# Study Guide: Fitting an Antibody to Glutaredoxin

The target is glutaredoxin, a small redox enzyme that uses cysteine chemistry; the sequence shown may be one domain of it.

Target, glutaredoxin: MELRIYTKTLSSCPQCDLTCREAAKLEGVDVQVFEGIDLPENAHLLEAFKSRPAPLLSAPIVTVHDDEGNEVDSWAGFIPAKIKALA

The site combines three surfaces. A helix presents Cys16, Asp17, Cys20, Arg21 and Ala24; a strand runs from Asp30 to Glu35; and nearby loops add Thr9 to Ser12, Val29 and Leu39 to Glu41. It therefore mixes greasy patches, charges and exposed strand backbone.

The binder is an antibody Fv, with residues numbered sequentially along each chain.

Starting binder, heavy then light chain: VH: QVQLVQSGAEVKKPGASVKLSCKASGFSFSVPDLSWVRQAPGQGLEWMGEIIRIFGTTNYAQKFQGRVTITADTSTSTAYMELSSLRSEDTAVYYCARILKFVKTKGGFKAVEGFYSWGQGTLVTVSS VL: DIQMTQSPSSLSASVGDKVTITCHASQGISNYLAWYQQKPGKAPKPLIYAASSLHSGVPSRFSGGGSGADYTLTISSLQPEDFATYYCQQSNSYPWTFGQGTKVEIK

The predicted pose of the binder on its target:
């Protein structure tokens, strides 16, 4: 089980900070932080998230992957209940 | 264009301190997660420490513990590294280097992409 | 600390040659391995991350391989601009450590 957190980095993101700090409390779950979803070189990635059937429109973007690498959940913003449920 | 722009060269005497800056050009009220790496003349690269602002931590190599302080000022988008009690062997080029992606595991933190981008370097010369 | 040992320390090769540089870690590092190119007077330039992934803008003649404790950087067809010093670096365990460097000279 892996948690991937995509943060914006060019400007302040309090929800990114809260999400990463809550996720750092998890045990037995690898937490991968990817900074810079707002960087120009990542514009194609950000557009892909925005274009989903359930669009992910704000930072942080969070995806959850099983041990085979399949995405099993995703959300945008700070949702502490979803993070805690991974414990 | 996003760049790490470091302060200018410094000449110091043994026993002095130096405080280097690394401005994250193109950032607004934010500082990326950064490491400081040095390279003595004709030598290899040596990691000194880092600030992982997103987790609220700083980490220092044991060799520099007690002499190095790494800080960040988000209002100016600038990170700082201060090295005290300078010796002639501290003569080196000092780089700030950006960490873009890391993993927290049971075994600790890991940097997935190594150092994504580097500042231009600052030469610090320590001589009597 | 994890010691990183590169081989060879230096080499000379002709344009068009295949060049392979090896990096041995004193313990397994689970592919948390990066490669950098450095030219005199310049900051290191990232080439490879996660053992085998190419950084954006890096020519496809560069490739990385290996696993566990043993890793390689390969330049498939050496170009004049590739003469530089190459460093491996592990980011599996603090402190992050670098190999001693491999200087590649063009004949």
């Amino acid at each position: 089980m892996e948690l991937r957190i995509y943060t914006k980095t060019l400007s302040s993101c309090p929800q990114c900070d809260l999400t990463c700090r809550e996720a750092a409390k998890l045990e037995g779950v690898d937490v991968q932080v990817f900074e810079g979803i707002d960087l120009p070189e990542n514009a194609h990635l950000l557009e892909a998230f925005k274009s989903r059937p359930a669009p992910l429109l704000s930072a942080p973007i969070v995806t959850v992957h099983d041990d085979e690498g399949n995405e099993v959940d995703s959300w945008a913003g700070f949702i502490p209940a979803k993070i805690k449920a991974l414990a | 264009q996003v760049q790490l722009v470091q302060s200018g060269a410094e000449v110091k005497k043994p026993g002095a301190s130096v405080k280097l800056s690394c401005k994250a050009s193109g950032f607004s009220f934010s500082v990326p997660d950064l490491s400081w790496v040095r390279q003595a003349p004709g030598q290899g690269l040596e990691w000194m420490g880092e600030i992982i602002r997103i987790f609220g931590t700083t980490n220092y190599a044991q060799k520099f513990q007690g002499r190095v302080t790494i800080t960040a000022d988000t209002s100016t988008s600038t990170a700082y590294m201060e090295l005290s009690s300078l010796r002639s062997e501290d003569t080196a080029v000092y780089y700030c280097a950006r960490i873009l992606k890391f993993v927290k595991t049971k075994g600790g933190f890991k940097a997935v992409e190594g150092f994504y981008s580097w500042g231009q370097g600052t030469l610090v010369t320590v001589s009597s | 600390d994890i010691q990183m040992t590169q081989s060879p320390s230096s080499l000379s090769a002709s344009v068009g040659d295949k060049v392979t540089i090896t990096c041995h870690a004193s313990q397994g590092i689970s592919n948390y391995l990066a490669w950098y190119q450095q030219k005199p007077g310049k900051a290191p330039k990232p080439l490879i991350y996660a053992a085998s992934s190419l950084h954006s803008g890096v020519p496809s003649r560069f490739s990385g391989g290996g696993s566990g404790a043993d890793y390689t950087l390969t330049i498939s067809s050496l170009q004049p601009e590739d003469f530089a010093t190459y460093y491996c670096q592990q980011s599996n365990s603090y402190p992050w450590t670098f190999g001693q460097g491999t200087k590649v000279e063009i004949k």

Every structure and every verdict on binding here is computed, from how a prediction model judged the interface; nothing is measured. Each variant is compared with the parent sequence, meaning the best design so far.

## 1. Heavy-chain R53Q/I54L/V103P

Q: In the parent sequence, heavy-chain Arg53 forms a salt bridge with target Asp17, and its backbone hydrogen-bonds to Arg21. Ile54 packs against Cys16, Asp17 and Cys20, and Val103 against Gln32. Is the R53Q/I54L/V103P variant worth synthesizing if the goal is tighter predicted binding?

A: No, it is predicted to bind worse, so the parent sequence stays. The new side chains have no reliably modelled position, so their contacts can't be read. A likely factor is that Gln53 is uncharged and can't replace the salt bridge to Asp17, though the three replacements are not separated.

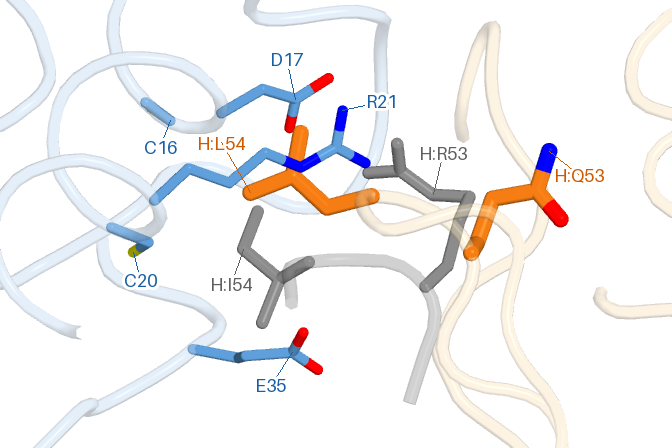
Heavy-chain I54L and R53Q laid onto the earlier design's pose, with old side chains gray, new ones orange and target residues, including Cys16, Asp17 and Cys20, blue. In every panel, a dashed line is a polar contact in that particular model; the discussion ignores those that don't recur across predictions.

## 2. Heavy-chain L100P/T105N

Q: Heavy-chain Leu100 pairs backbone to backbone with target Glu35 and also packs on it. Thr105 rests against Asp30. How is the L100P/T105N variant predicted to fare against the target compared with the parent sequence?

A: It is predicted to fare better, and both replacements carry forward. Pro100 keeps the backbone hydrogen bond to Glu35 but loses the packing, Asn105 still rests on Asp30, and heavy-chain Tyr116 loses a hydrogen bond to Glu41. These contacts don't explain the gain. Proline's stiffness may steady the loop, but that is only an inference.

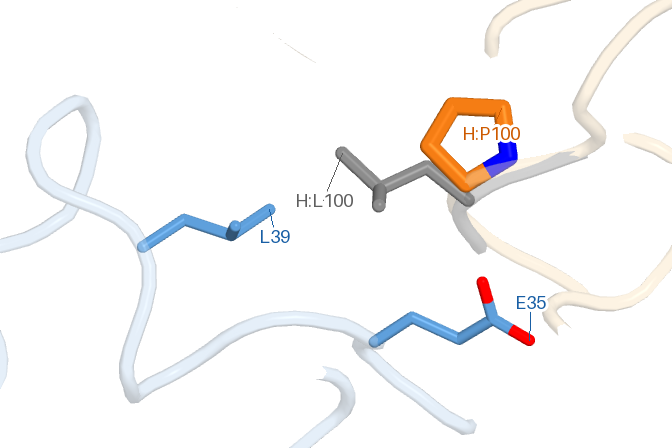
Heavy-chain L100P, shown with target Glu35 and Leu39.

## 3. Heavy-chain P32D/D33Q

Q: Heavy-chain Pro32 only grazes target Thr9 and Glu35. Its neighbor Asp33 makes a backbone hydrogen bond to Glu35 and packs on it, although the two acids carry like charges. Is the P32D/D33Q variant predicted to be a tighter or a looser binder than the parent sequence?

A: Looser, by prediction, so neither replacement is kept. No new contacts can be assigned with confidence. The pair removes one negative charge near Glu35 but adds another at position 32, which may be part of the problem.

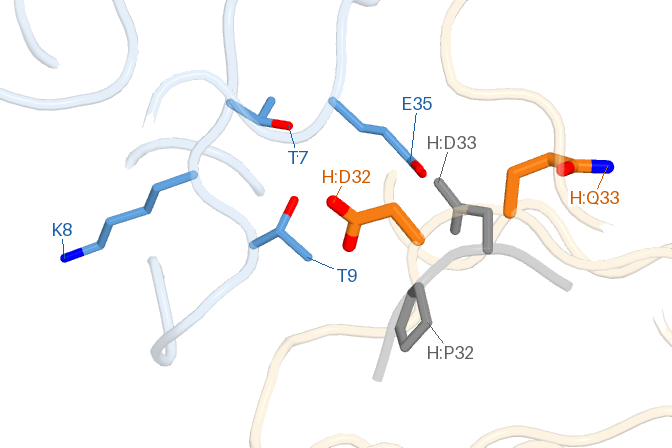
Heavy-chain P32D and D33Q, shown with target Thr7, Lys8, Thr9 and Glu35.

## 4. Heavy-chain I54T/Y116L

Q: Heavy-chain Ile54 packs on target Cys16, Asp17 and Cys20, while Tyr116 now has only a marginal contact with Glu41. Would the I54T/Y116L variant be expected to hurt the binder's grip on the target?

A: Yes, the model expects much weaker binding, and the parent sequence is unchanged. The new contacts are too uncertain to describe. Threonine is smaller and more polar than isoleucine, so it probably fills the greasy contact by the helix less well. The part played by Y116L remains unknown.

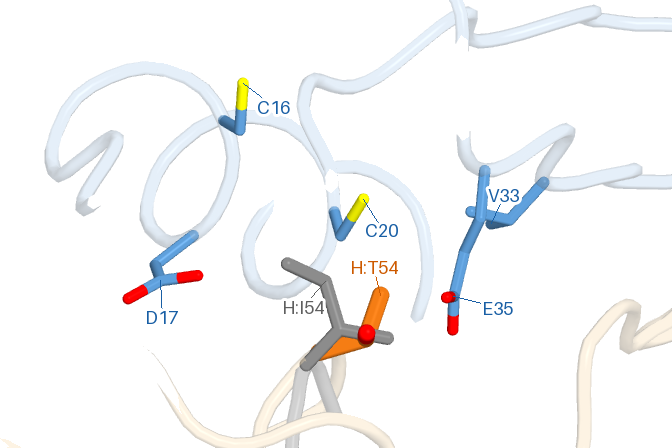
Heavy-chain I54T, shown with target Cys16, Asp17, Cys20, Val33 and Glu35.

## 5. Heavy-chain F29Y/K104R

Q: Heavy-chain Phe29 lightly brushes target Ser12. Lys104 packs on Ala24, and its backbone pairs with that of Val31. How would you describe the predicted impact of F29Y/K104R on binding?

A: Strongly negative, according to the model, so the parent sequence stands. Neither new side chain gets a dependable position. Arginine keeps lysine's positive charge but is bulkier, so a poorer fit beside small Ala24 is one possible reason. Tyr29 could also contribute.

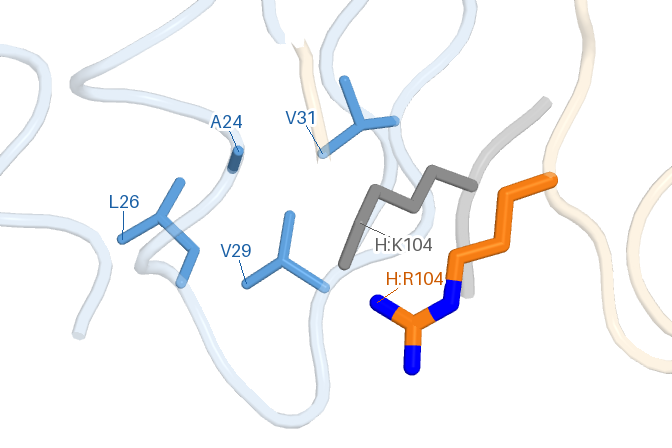
Heavy-chain K104R, shown with target Ala24, Leu26, Val29 and Val31.

## 6. Heavy-chain R53V/R98I/Y116F

Q: Two heavy-chain arginines meet target acids here: Arg53 bridges to Asp17, despite lying near the like-charged Arg21, and Arg98 bridges to Glu35. Tyr116 just reaches Glu41. Is the R53V/R98I/Y116F variant worth making if stronger predicted binding is the aim?

A: No, it is predicted to bind far worse, and nothing carries forward. The modelled interface is too unsure to show what replaces the old contacts. Valine and isoleucine carry no charge, so losing both salt bridges is a reasonable explanation, though the variant can't say which loss matters more.

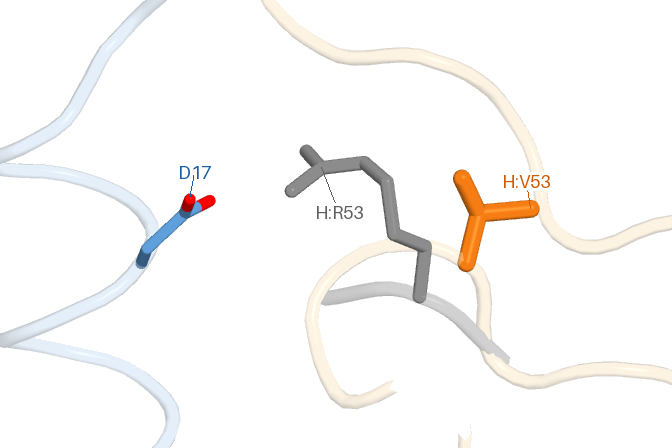
Heavy-chain R53V laid onto the earlier design's pose, shown with target Asp17.

## 7. Heavy-chain I54R/F55K/P100D

Q: Heavy-chain Ile54 packs on target Cys16, Asp17 and Cys20, and Phe55 on Cys20, Ala24 and Val33. Pro100 pairs through its backbone with Glu35. How is the I54R/F55K/P100D variant predicted to compare with the parent sequence?

A: It is expected to fare much worse, and the parent sequence is kept. No trustworthy new contacts emerge. Two charged side chains replace two greasy ones beside largely nonpolar neighbors, which probably costs packing. Asp100 also adds a negative charge near Glu35, so the blame can't be assigned to one position.

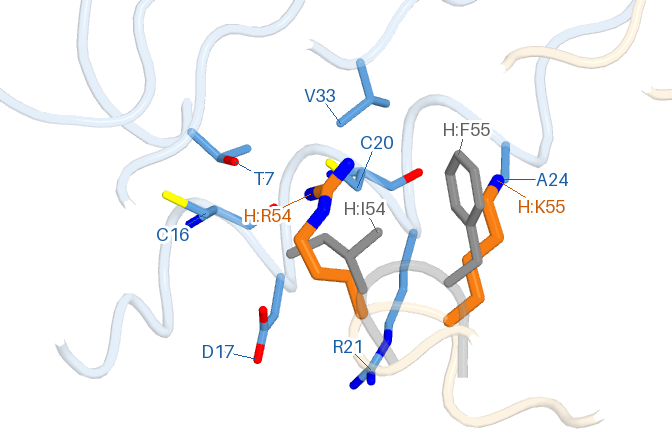
Heavy-chain I54R and F55K laid onto the earlier design's pose, shown with target residues including Cys16, Asp17, Cys20, Ala24 and Val33.

## 8. Heavy-chain P32D/R53E/P100S

Q: Heavy-chain Pro32 skims target Thr9 and Glu35, Arg53 holds its salt bridge with Asp17, and Pro100 pairs with the backbone of Glu35. Relative to the parent sequence, is the P32D/R53E/P100S variant predicted to bind more tightly or more loosely?

A: Much more loosely, according to the prediction, so all three replacements are dropped. Their new surroundings can't be modelled with confidence. R53E puts a negative charge where a positive one met Asp17, so attraction probably becomes repulsion. The other two changes may add to the loss.

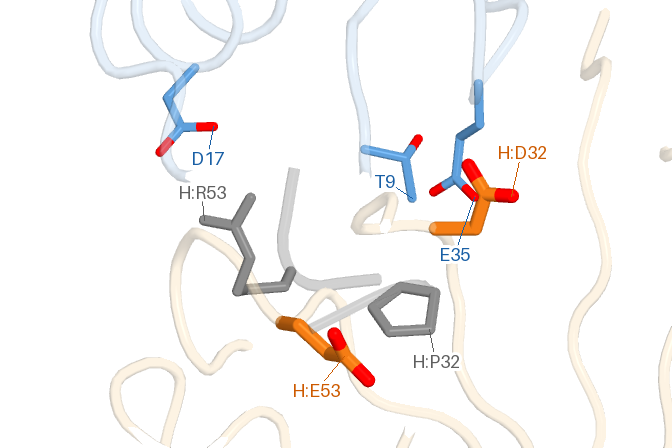
Heavy-chain P32D and R53E laid onto the earlier design's pose, shown with target Thr9, Asp17 and Glu35.

## 9. Heavy-chain F27Q/P100F/K104R

Q: Heavy-chain Phe27 packs on target Thr9 and Leu10. Pro100 pairs with Glu35 through the backbone, and Lys104 packs on Ala24 while pairing with Val31. Would the F27Q/P100F/K104R variant be expected to weaken the binder's hold?

A: Yes, it is predicted to weaken binding severely, and the parent sequence remains. Again, the new contacts can't be placed reliably. Gln27 gives up an aromatic ring for a polar chain, which may suit Leu10 less well. K104R also appeared in the F29Y/K104R variant, which did badly too, but neither test isolates it.

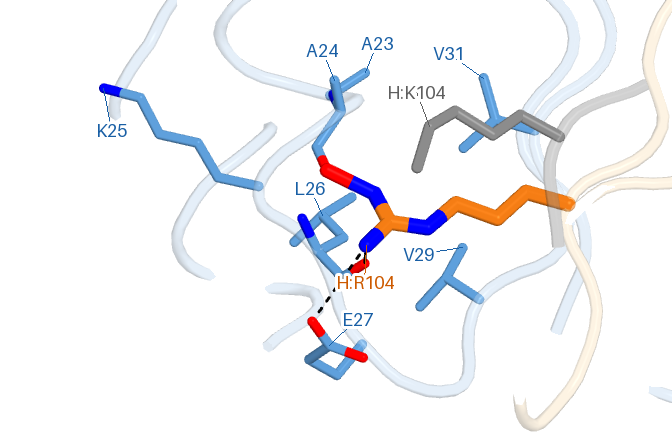
Heavy-chain K104R, shown with target residues including Ala24, Leu26, Val29 and Val31.

## 10. Heavy-chain F27Y/K106R

Q: Heavy-chain Phe27 packs on target Thr9 and Leu10, and Lys106 has a faint contact with Gly28. What impact is F27Y/K106R predicted to have on binding?

A: Negligible, by the model's reckoning, so the parent sequence is retained without these replacements. Tyr27 still packs on Thr9 and Leu10, Arg106 has no steady contact, and heavy-chain Val2 gains packing on Leu10. Tyrosine keeps the aromatic ring, which probably explains why little changes.

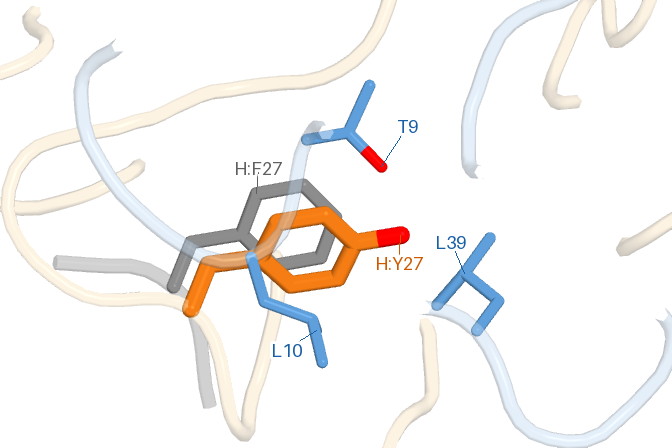
Heavy-chain F27Y, shown with target Thr9, Leu10 and Leu39.

## 11. Heavy-chain I54L/K101I with light-chain W96Y

Q: Heavy-chain Ile54 packs on target Cys16, Asp17 and Cys20, and Lys101 on Phe34. Light-chain Trp96 has no steady contact with the target. Is the I54L/K101I/W96Y variant worth synthesizing on the strength of its predicted binding?

A: Yes, likely worth it: binding is predicted to improve, and all three replacements join the parent sequence. Leu54 keeps its neighbors and adds Glu35, Ile101 packs on Gln32 as well as Phe34, and light-chain Tyr96 still makes no steady contact. Greasy Ile101 probably suits Phe34 better than a charged lysine, but the gain belongs to the set.

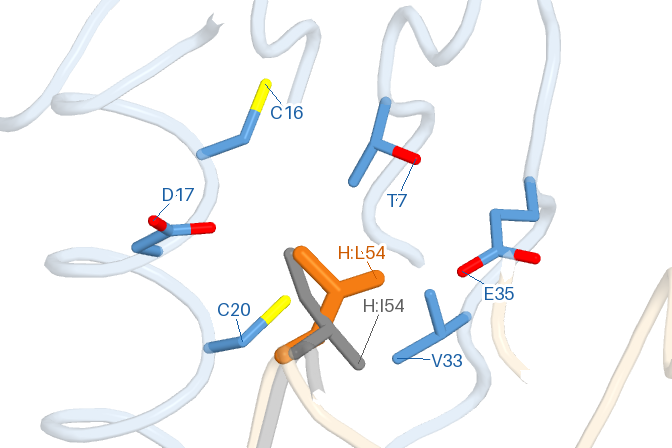
Heavy-chain I54L, shown with target residues including Cys16, Asp17, Cys20 and Glu35.

## 12. Heavy-chain F29I/L54R

Q: Heavy-chain Phe29 barely meets target Ser12, while Leu54 packs on Cys16, Asp17, Cys20 and Glu35. How is the F29I/L54R variant predicted to fare against the parent sequence?

A: Far worse, by prediction, and neither replacement is kept. Arg54 gains a salt bridge with Glu35 and a hydrogen bond to Thr7, and it packs on Cys20 and Val33, but its packing on Cys16 and Asp17 is gone. Ile29 packs on Ser11, while heavy-chain Ser28 loses its backbone bond to Leu10. The new polar contacts apparently don't repay the lost ones.

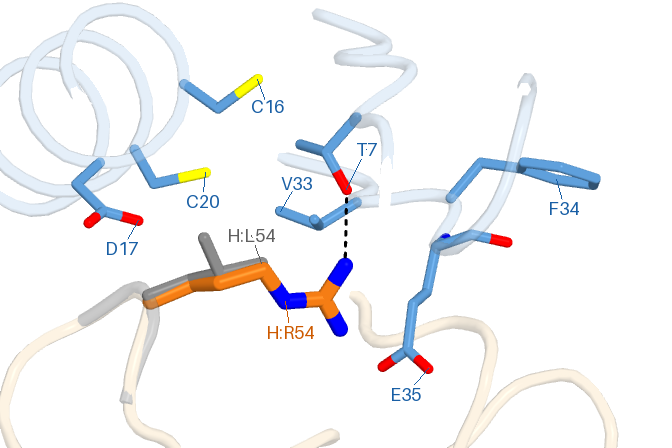
Heavy-chain L54R, shown with target residues including Thr7, Cys20, Val33 and Glu35.

## 13. Heavy-chain S30T/L54R

Q: The side chain of heavy-chain Ser30 hydrogen-bonds to the backbone of target Thr9, and the residue packs on Ser11. Leu54 packs on Cys16, Asp17, Cys20 and Glu35. Is the S30T/L54R variant predicted to be a tighter or a looser binder?

A: Looser, the model predicts, so the parent sequence holds. Thr30 keeps only a slight contact with Thr9. Arg54 reaches Thr7, Cys20, Val33 and Glu35, but again leaves Cys16 and Asp17. Charged arginine seems a poor substitute for greasy leucine here, although S30T may share the cost.

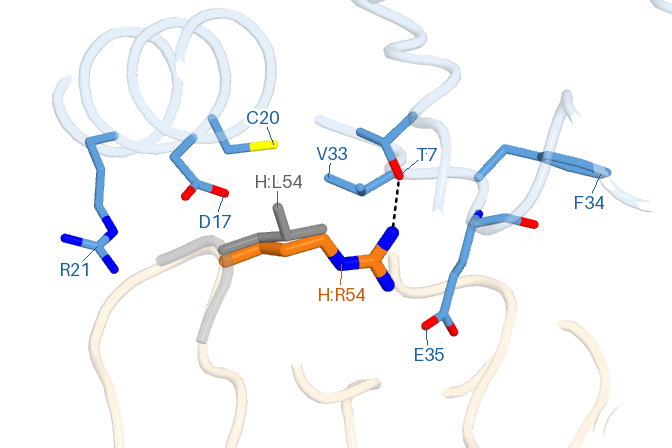
Heavy-chain L54R, shown with target residues including Thr7, Asp17, Cys20, Arg21 and Glu35.

## 14. Heavy-chain D33Y/I99V

Q: Heavy-chain Asp33 packs on target Glu35 and bonds to it through its backbone, acid beside acid. Ile99 touches Glu35 only slightly. Would the D33Y/I99V variant be expected to harm the binder's grip?

A: No, it is predicted to improve it greatly, and both replacements carry forward. Tyr33 keeps the backbone hydrogen bond to Glu35, and Val99 keeps its slight contact. Phe29 now packs on Ser12 and Val103 on Asp30, while Ser30 loses its hydrogen bond to Thr9. Relief of the repulsion between Asp33 and Glu35 is a likely contributor.

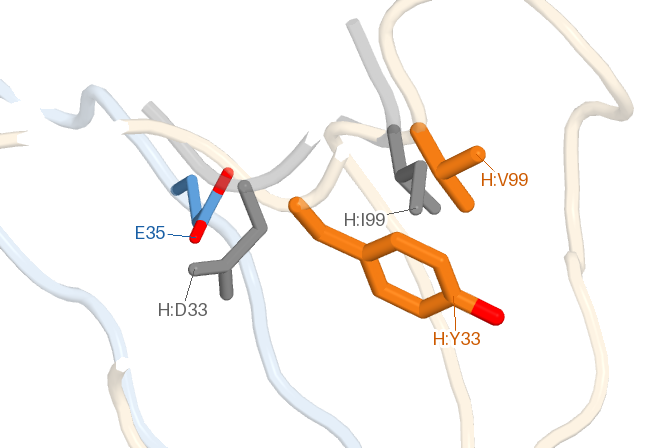
Heavy-chain D33Y and I99V, shown with target Glu35.

## 15. Heavy-chain F102S/V103I

Q: Heavy-chain Phe102 pairs backbone to backbone with target Val33 and packs on Val33 and Glu35. Val103 packs on Asp30 and Gln32. How would you describe the predicted impact of F102S/V103I on binding?

A: Strongly negative, the model suggests, so the parent sequence is unchanged. The new contacts can't be trusted enough to list. Serine is small and polar, so it probably can't replace phenylalanine's packing on Val33. The effect of V103I is not separated.

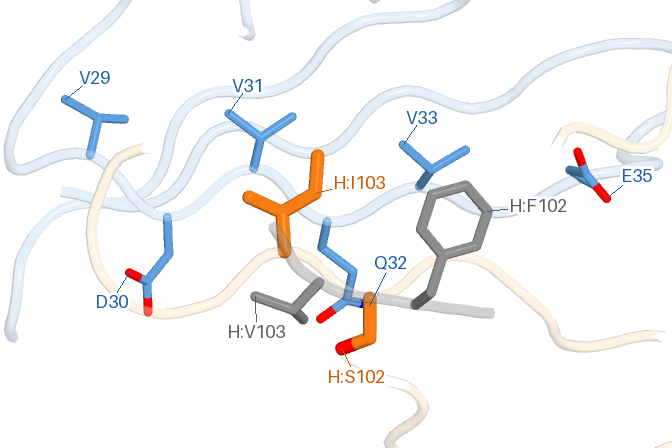
Heavy-chain V103I and F102S laid onto the earlier design's pose, shown with target residues including Asp30, Gln32, Val33 and Glu35.

## 16. Heavy-chain V103I/K104D

Q: Heavy-chain Val103 packs on target Asp30 and Gln32. Lys104 packs on Ala24 and pairs through its backbone with Val31. Is the V103I/K104D variant worth synthesizing, judging by its predicted binding?

A: No, it is predicted to bind far worse, and the parent sequence stays as it is. No confident new contacts are available. Aspartate is shorter than lysine and reverses its charge, so it likely loses the packing on Ala24. V103I may contribute as well.

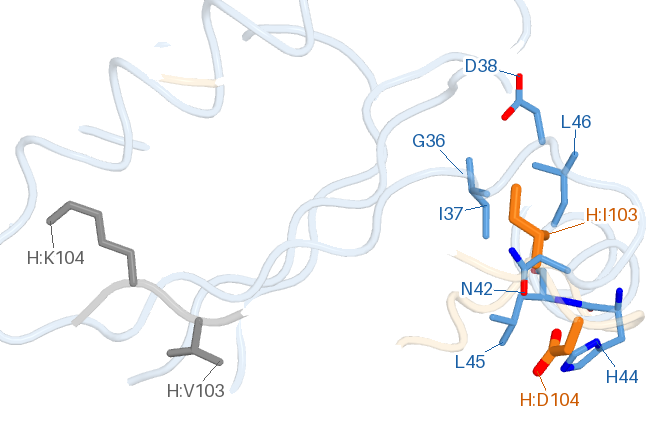
Heavy-chain V103I and K104D laid onto the earlier design's pose, shown with target residues including Gly36, Ile37, Asp38 and Leu45.

## The best design

The best design is the parent sequence after the D33Y/I99V variant. It carries heavy-chain D33Y, I54L, I99V, L100P, K101I and T105N, plus light-chain W96Y, and is predicted to bind far better than the starting binder.

Final binder, heavy then light chain: VH: QVQLVQSGAEVKKPGASVKLSCKASGFSFSVPYLSWVRQAPGQGLEWMGEIIRLFGTTNYAQKFQGRVTITADTSTSTAYMELSSLRSEDTAVYYCARVPIFVKNKGGFKAVEGFYSWGQGTLVTVSS VL: DIQMTQSPSSLSASVGDKVTITCHASQGISNYLAWYQQKPGKAPKPLIYAASSLHSGVPSRFSGGGSGADYTLTISSLQPEDFATYYCQQSNSYPYTFGQGTKVEIK

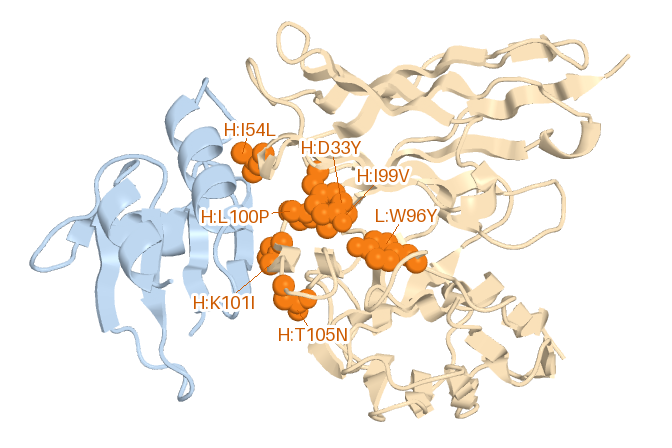
The whole final complex, with the target pale blue, the binder pale orange and the side chains that differ from the start as orange spheres.

## What this target wants from a binder

Q: Which heavy-chain positions carry the interface, and what does each need?

A: The predictions favor greasy side chains at 54 and 55, against the helix and Val33; leucine at 54 sits in the best design, while threonine and arginine appear only in losing variants. Position 53 favors arginine, opposite Asp17. Position 27 favors an aromatic ring, with phenylalanine and tyrosine about equal. In the third heavy-chain loop, the predictions favor proline at 100, isoleucine at 101, phenylalanine at 102, valine at 103 and lysine at 104, lined up along the target strand. Tyrosine suits 33.

Q: What should be avoided?

A: The predictions disfavor extra negative charge near Glu35 or Asp17, and charged or small polar side chains where the binder packs on greasy surface. Most replacements were tested together, so these are leanings rather than proven rules, and only experiments can show whether the design binds.